The surface this nanobody covers on its target, a UPF0033 domain-containing protein, is a helical face and the strand beside it, where oily side chains sit among polar and charged ones. Every structure and binding outcome here comes from computation, with no experiment behind it.

The target sequence: MDQSFNFPKQSPETAGKDISDKKGNVLDLKGTPCPINYVKAKLFLENLEAGDNLQIILDEGEPIKNVPESLKNDGHKILSIEKTGEFYKVTVKKG

The starting nanobody: DVQLQASGGGSVQAGGSLRLSCVASQNLSDLFVMGWYRQVPGSQRERVALILDGYTSYAGSVEGRFTISRDNAKNSIYLQMNNLKPEDSAVYYCRASFLNSYWGQGTQVTVSS

Folding the sequences together gives this model.
Amino acid sequence: MDQSFNFPKQSPETAGKDISDKKGNVLDLKGTPCPINYVKAKLFLENLEAGDNLQIILDEGEPIKNVPESLKNDGHKILSIEKTGEFYKVTVKKG
Amino acid sequence: DVQLQASGGGSVQAGGSLRLSCVASQNLSDLFVMGWYRQVPGSQRERVALILDGYTSYAGSVEGRFTISRDNAKNSIYLQMNNLKPEDSAVYYCRASFLNSYWGQGTQVTVSS
Repeated sequence: MDQSFNFPKQSPETAGKDISDKKGNVLDLKGTPCPINYVKAKLFLENLEAGDNLQIILDEGEPIKNVPESLKNDGHKILSIEKTGEFYKVTVKKG
Repeated sequence: DVQLQASGGGSVQAGGSLRLSCVASQNLSDLFVMGWYRQVPGSQRERVALILDGYTSYAGSVEGRFTISRDNAKNSIYLQMNNLKPEDSAVYYCRASFLNSYWGQGTQVTVSS
């Protein structure tokens, strides 16, 4: 699965605060197919202020390949992608 | 077309609790981002809490003290406000957003020292 290794694995230098221990700070999109997963992330980001962060959980495969790219195309920044078991945590900065 | 009615505001001493309710006039899909905002006269409305599909997000000033919840059977969202402070005094508005935004009428919360 070498193509999933093309996006950089980053440790965000700015991530000093850990709010991930609360379920309400993570948008869990496991089991949500494209494009509905993208639509939910987009709608949530539209309700945030520029510079705010949103963590989303995505399945491997099409979700992790497509959703971050679509959010980047919308003008948001992908701060990190972490693989956790069989899914991914993506931290997005609202643009 | 969608109407939201907020209620549950009032006056309370610092440290007290209030529970706000917001009822939608019709069933709203899980794609709606619903939330609470507040406004002090002369300022912009500030986001307090959001809920989408079980995910919640809070303003830092209220995290740990406020809890948003949604009851789809009653077409309602709630804001449980605990350990209230004078700076929480504001008019609170509920919002539902999908393609368009719908706002409720405000409910006043006043917290005395």

Residues are numbered straight along each chain, without an antibody scheme. At the start, the binder's three CDR loops lie against helical K40, L43, F44 and N47 of the target, and CDR2 also reaches strand residues V26 and L27. Each mutant is made from the incumbent, the best design so far, and compared with it. Changes always refer to the binder.

Q: What does L50I do in CDR2?

A: The modelled interaction gets stronger, and this mutant becomes the incumbent. Isoleucine rests against target F44 and N47 just as leucine did, but the binder sits differently. Its Y55 moves a backbone hydrogen bond and close contact from target N25 to D28, while its L52 leaves target L27. Isoleucine branches nearer the backbone, a shape that may seat the loop better.

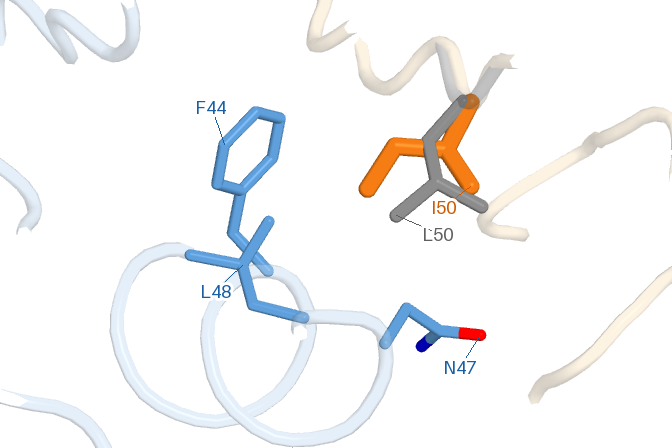
L50I near target F44, N47 and L48, with the old binder laid onto the new pose, the old side chain gray, the new one orange and target residues blue. The close-ups each come from a single predicted structure, whose polar contacts are dashed; a bond that most other predictions lack is treated as absent in the text.

Q: How does G54W, also in CDR2, fare?

A: It comes out behind in the prediction. Glycine only grazes target T14, and with tryptophan the binder cannot be placed reliably. The loop may need glycine's flexibility or lack room for a large ring, but no contacts are available to tell.

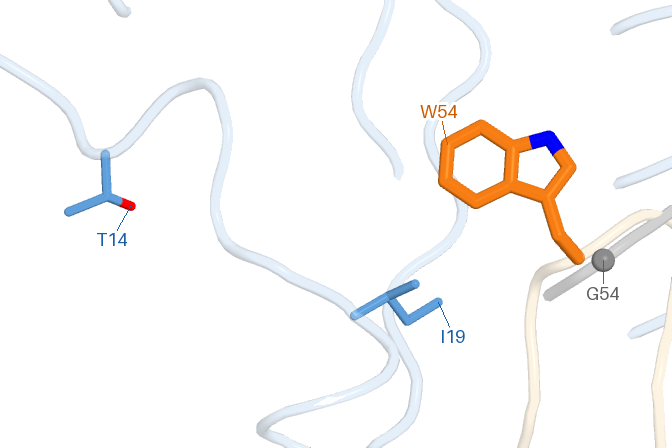
G54W with target T14 and I19.

Q: What about G54M/F98I?

A: Predicted binding is weaker, and the pose moves. Methionine finds no lasting partner on the target. In CDR3, phenylalanine lay against target L43, which the smaller isoleucine hardly reaches. Either change could be responsible.

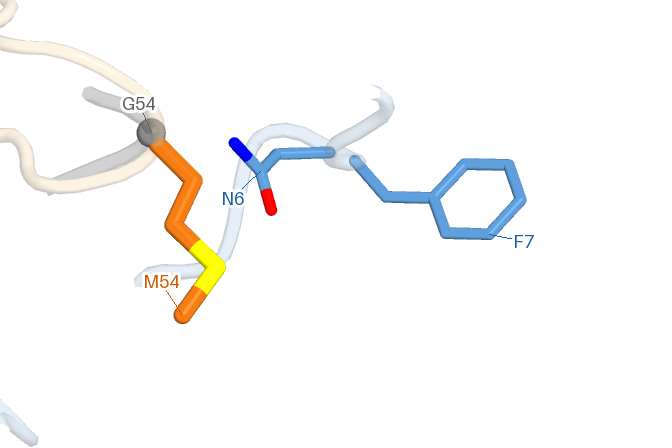
G54M with target N6 and F7, the old binder laid onto the new pose.

Q: What happens with V33L/S97Q, in CDR1 and CDR3?

A: The pair is predicted to strengthen binding, and both changes carry forward. Leucine keeps valine's contacts with target L43 and N47. Serine only brushed N47, whereas the longer glutamine hydrogen-bonds to it and leans on L43. Binder framework residues Y37 and R47 also gain hydrogen bonds to target N47, the latter to its backbone. Better pairing of that asparagine is a plausible cause, though the two changes cannot be separated.

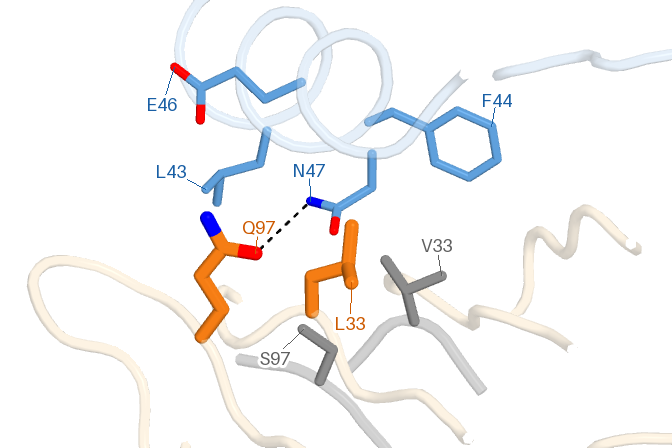
V33L/S97Q with target L43, F44, E46 and N47.

Q: How does L31I/G54L compare?

A: The modelled interaction gets weaker. In CDR1, isoleucine lies along target K40 as leucine did. Residue 54 has no stable target contact before or after, and binder L33 even adds contact with target F44. The contacts leave the loss unexplained, although losing G54 is common to this mutant and two earlier setbacks.

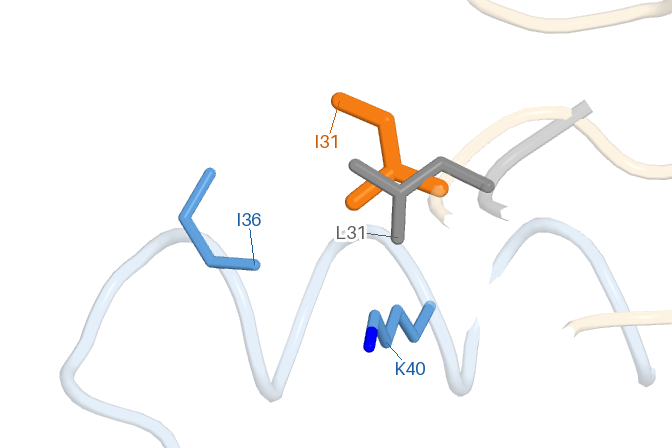
L31I with target I36 and K40.

Q: What does I50L do in this background?

A: Predicted binding is much weaker. Leucine still meets target F44 and N47, and binder L33 picks up F44, but the pose shifts. Both directions of this swap favor isoleucine with the same partners, which suggests that side-chain shape matters here beyond simple oiliness.

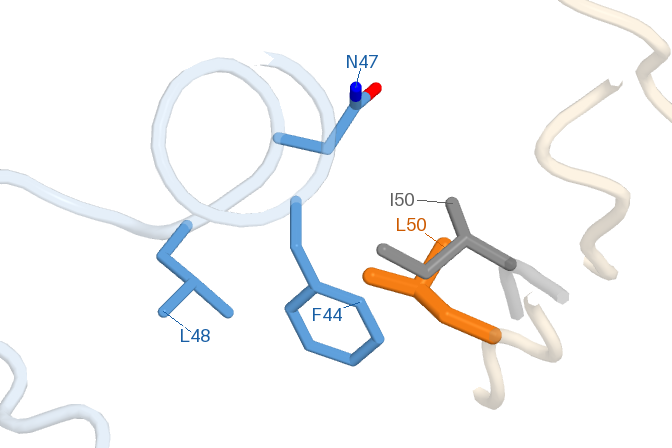
I50L with target F44, N47 and L48.

Q: And Y55N, where CDR2 meets the target's strand?

A: This mutant comes out ahead in the prediction and takes over as incumbent. Asparagine keeps tyrosine's contact with target L27 and its hydrogen bond to the D28 backbone, giving up the snug fit against D28. As the binder resettles, its L33 gains target F44 and its L52 gains target L43. Shedding the ring may let it sit better on the helix.

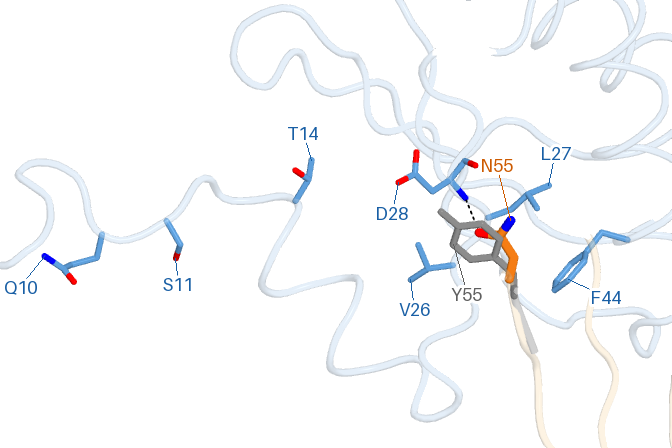
Y55N with target Q10, S11, T14, V26, L27, D28 and F44.

Q: What comes of N55S/Q97S?

A: Together they are predicted to weaken binding. Serine at 55 preserves the contacts with target L27 and D28. Serine at 97 loses glutamine's hydrogen bond to target N47 and only skims L43, making it the likelier culprit. A new salt bridge from binder D30 to target K40 does not make up the difference.

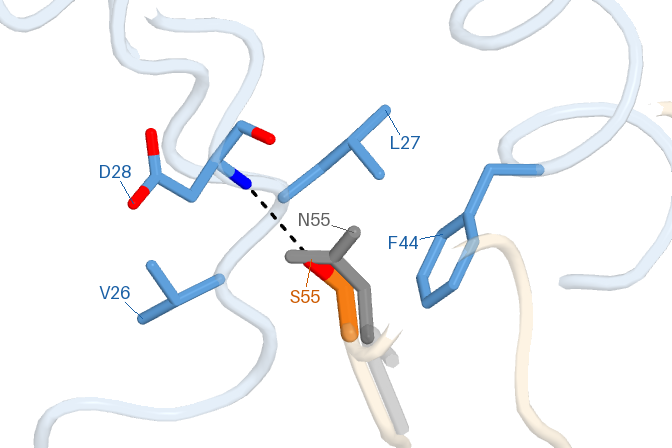
N55S with target V26, L27, D28 and F44.

Q: Where does S57R/R95S land?

A: It falls far behind in the prediction. Arginine at 57 trades serine's hydrogen bond with target N25 for a salt bridge to D52, a hydrogen bond to the N53 backbone and contact with L48, while staying against F44. In the shifted pose, binder R47 also gains contact with target N47 and a salt bridge to E49. However, serine at 95 loses arginine's hydrogen bond to target N47, and binder L52 leaves target L43. The new contacts at the edge apparently cannot repay those losses on the helix.

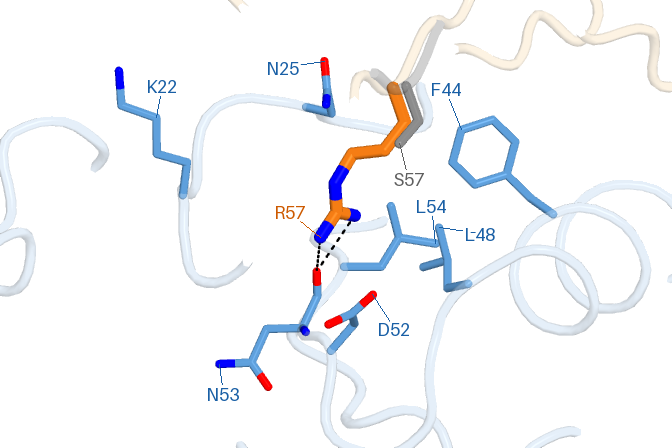
S57R with target K22, N25, F44, L48, D52, N53 and L54.

Q: What is the effect of L31Y/T56D?

A: Predicted binding is about the same, so the incumbent stays. Tyrosine keeps leucine's contact with target K40 and extends to I36. Residue 56 remains marginal: threonine grazes target V26 and F44, aspartate only F44. Binder L52 loses target L43, which may offset any gain from the ring.

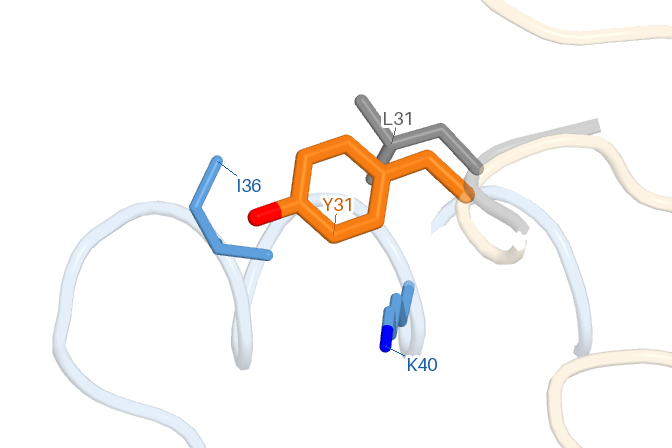
L31Y with target I36 and K40.

Q: How about L31Q/Q97S?

A: The modelled interaction gets much weaker. Glutamine at 31 gives up leucine's contact with target K40 and merely brushes I36 and L43. Serine at 97 again loses the N47 hydrogen bond and the close fit to L43. Lysine's long hydrocarbon stem may prefer an oily neighbor, though this pair does not isolate that effect.

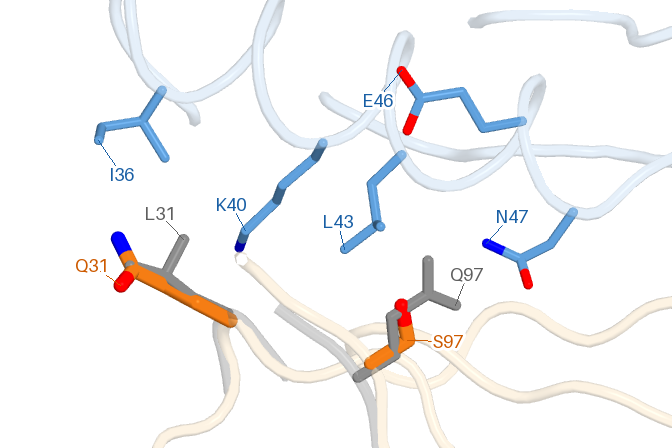
L31Q/Q97S with target I36, K40, L43, E46 and N47.

Q: What does D30Q/D53Y do around target K40?

A: It is predicted to weaken binding sharply, and no trustworthy pose emerges. In the incumbent, binder D53 lies against K40 and forms a salt bridge with it, while D30 sits at the edge of contact. Both replacements are neutral, so the lysine's loss of nearby negative charge is a reasonable suspect, as is tyrosine's bulk.

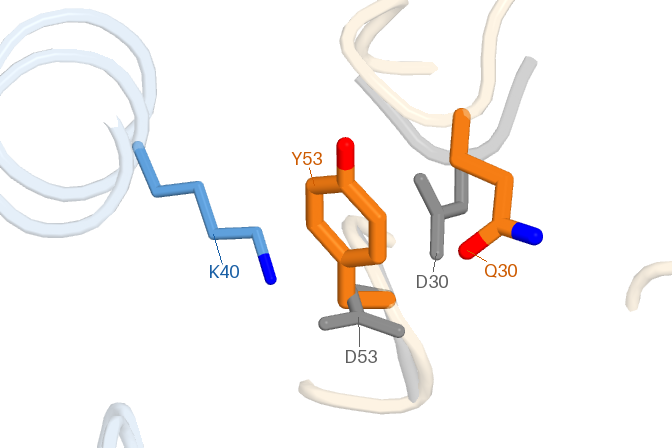
D30Q/D53Y with target K40.

Q: What happens with M34T/T56P?

A: Predicted binding is stronger, and both changes join the incumbent. Residue 34 has no persistent target contact in either form. Proline at 56 just brushes target F44, where threonine brushed V26 and F44. The visible gain is elsewhere, in a salt bridge from binder D30 to target K40. Proline may stiffen CDR2, or threonine may adjust how CDR1 sits, but neither can be credited alone.

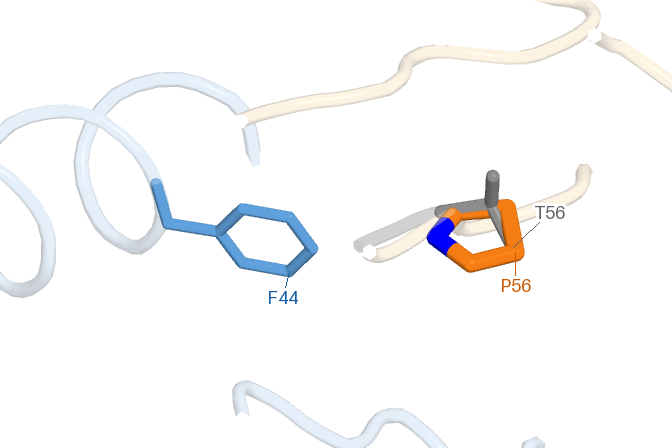
T56P with target F44.

Q: How does I50Y/Y58L perform?

A: This mutant ends up far behind in the prediction, without a dependable pose. Isoleucine at 50 sat against target F44 and N47, whereas tyrosine at 58 hardly reached target N25. Given how sensitive position 50 is to shape, crowding by the new ring seems likely, though Y58L may contribute.

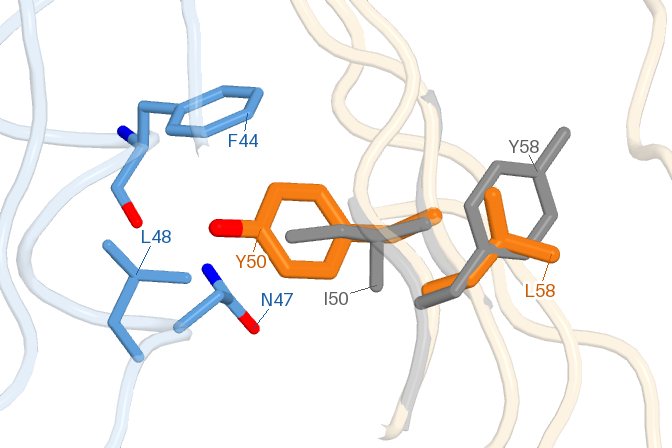
I50Y/Y58L with target F44, N47 and L48, the mutant laid onto the earlier design's pose.

Q: What follows from D30I/Q97K?

A: The modelled interaction gets weaker. Isoleucine cannot form aspartate's salt bridge with target K40. Lysine at 97 still reaches target L43 but drops the hydrogen bond to N47, and binder Y37 loses its own bond to that asparagine. Reach alone seems insufficient at 97, though the lost bridge could also explain the result.

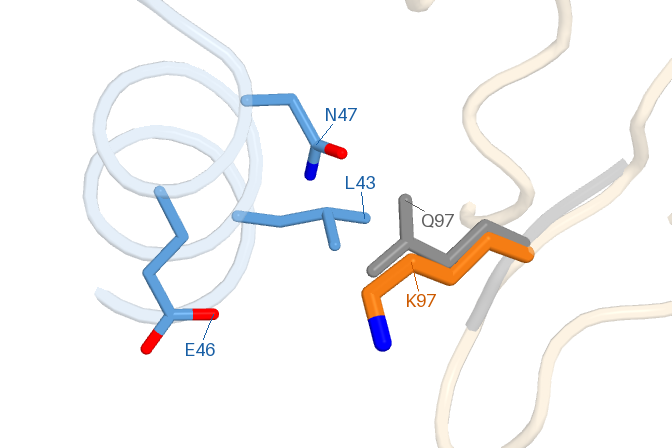
Q97K with target L43, E46 and N47.

Q: And D30E/D53E?

A: Predicted binding is far weaker, although both charges remain. Glutamate at 53 retains its contact and salt bridge with target K40, while glutamate at 30 loses its bridge and has no stable partner. The extra methylene in each side chain may put the charges in less suitable places.

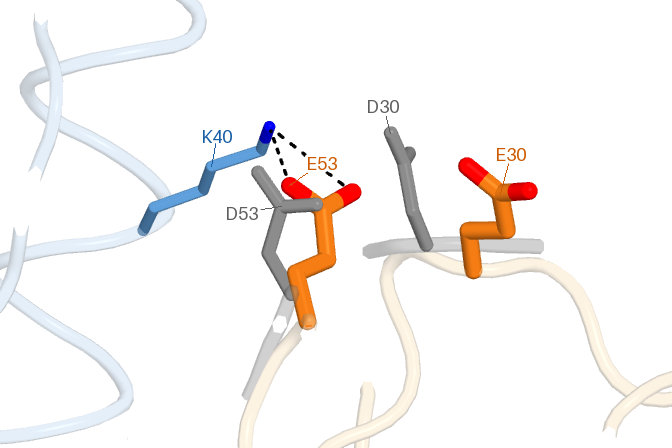
D30E/D53E with target K40.

The best design overall carries V33L/M34T/L50I/Y55N/T56P/S97Q. It comes out far ahead of the start in the prediction, with a confidently modelled interface.

Its sequence: DVQLQASGGGSVQAGGSLRLSCVASQNLSDLFLTGWYRQVPGSQRERVAIILDGNPSYAGSVEGRFTISRDNAKNSIYLQMNNLKPEDSAVYYCRAQFLNSYWGQGTQVTVSS

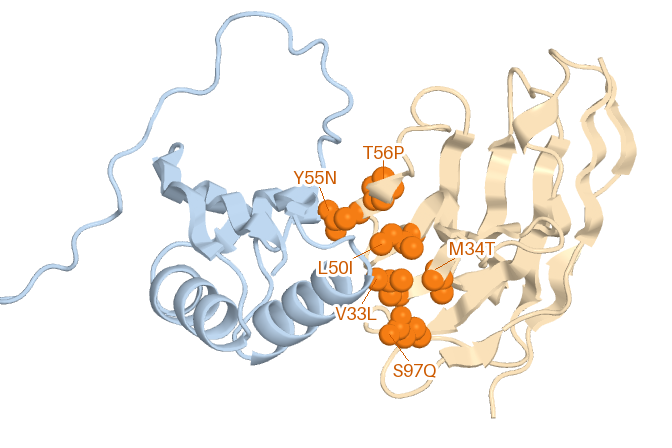
The whole final complex, with the target pale blue, the binder pale orange and side chains that differ from the start as orange spheres.

The predictions favor a binder that covers the target's oily helical patch and pairs the polar residues on either side. Around target L43 and F44, that means aliphatic side chains: leucine at binder positions 33 and 52, and specifically isoleucine at 50. Target K40 is best served by short acids at 30 and 53, with leucine at 31 along its stem; tyrosine there appears tolerated. Target N47 draws hydrogen bonds from binder Y37, R95 and Q97, the last also reaching L43. Along the strand, asparagine is preferred to tyrosine at 55 for meeting target L27 and the D28 backbone, while binder S57 bonds to target N25. T34 and P56 are favored as a pair, despite little direct contact.

The predictions discourage bulky replacements for G54, leucine or tyrosine at 50, neutralizing or lengthening the aspartates beside target K40, and giving up hydrogen bonds to target N47, even for new salt bridges elsewhere. Much of this rests on paired changes, so the overall pattern is firmer than the case for any one residue.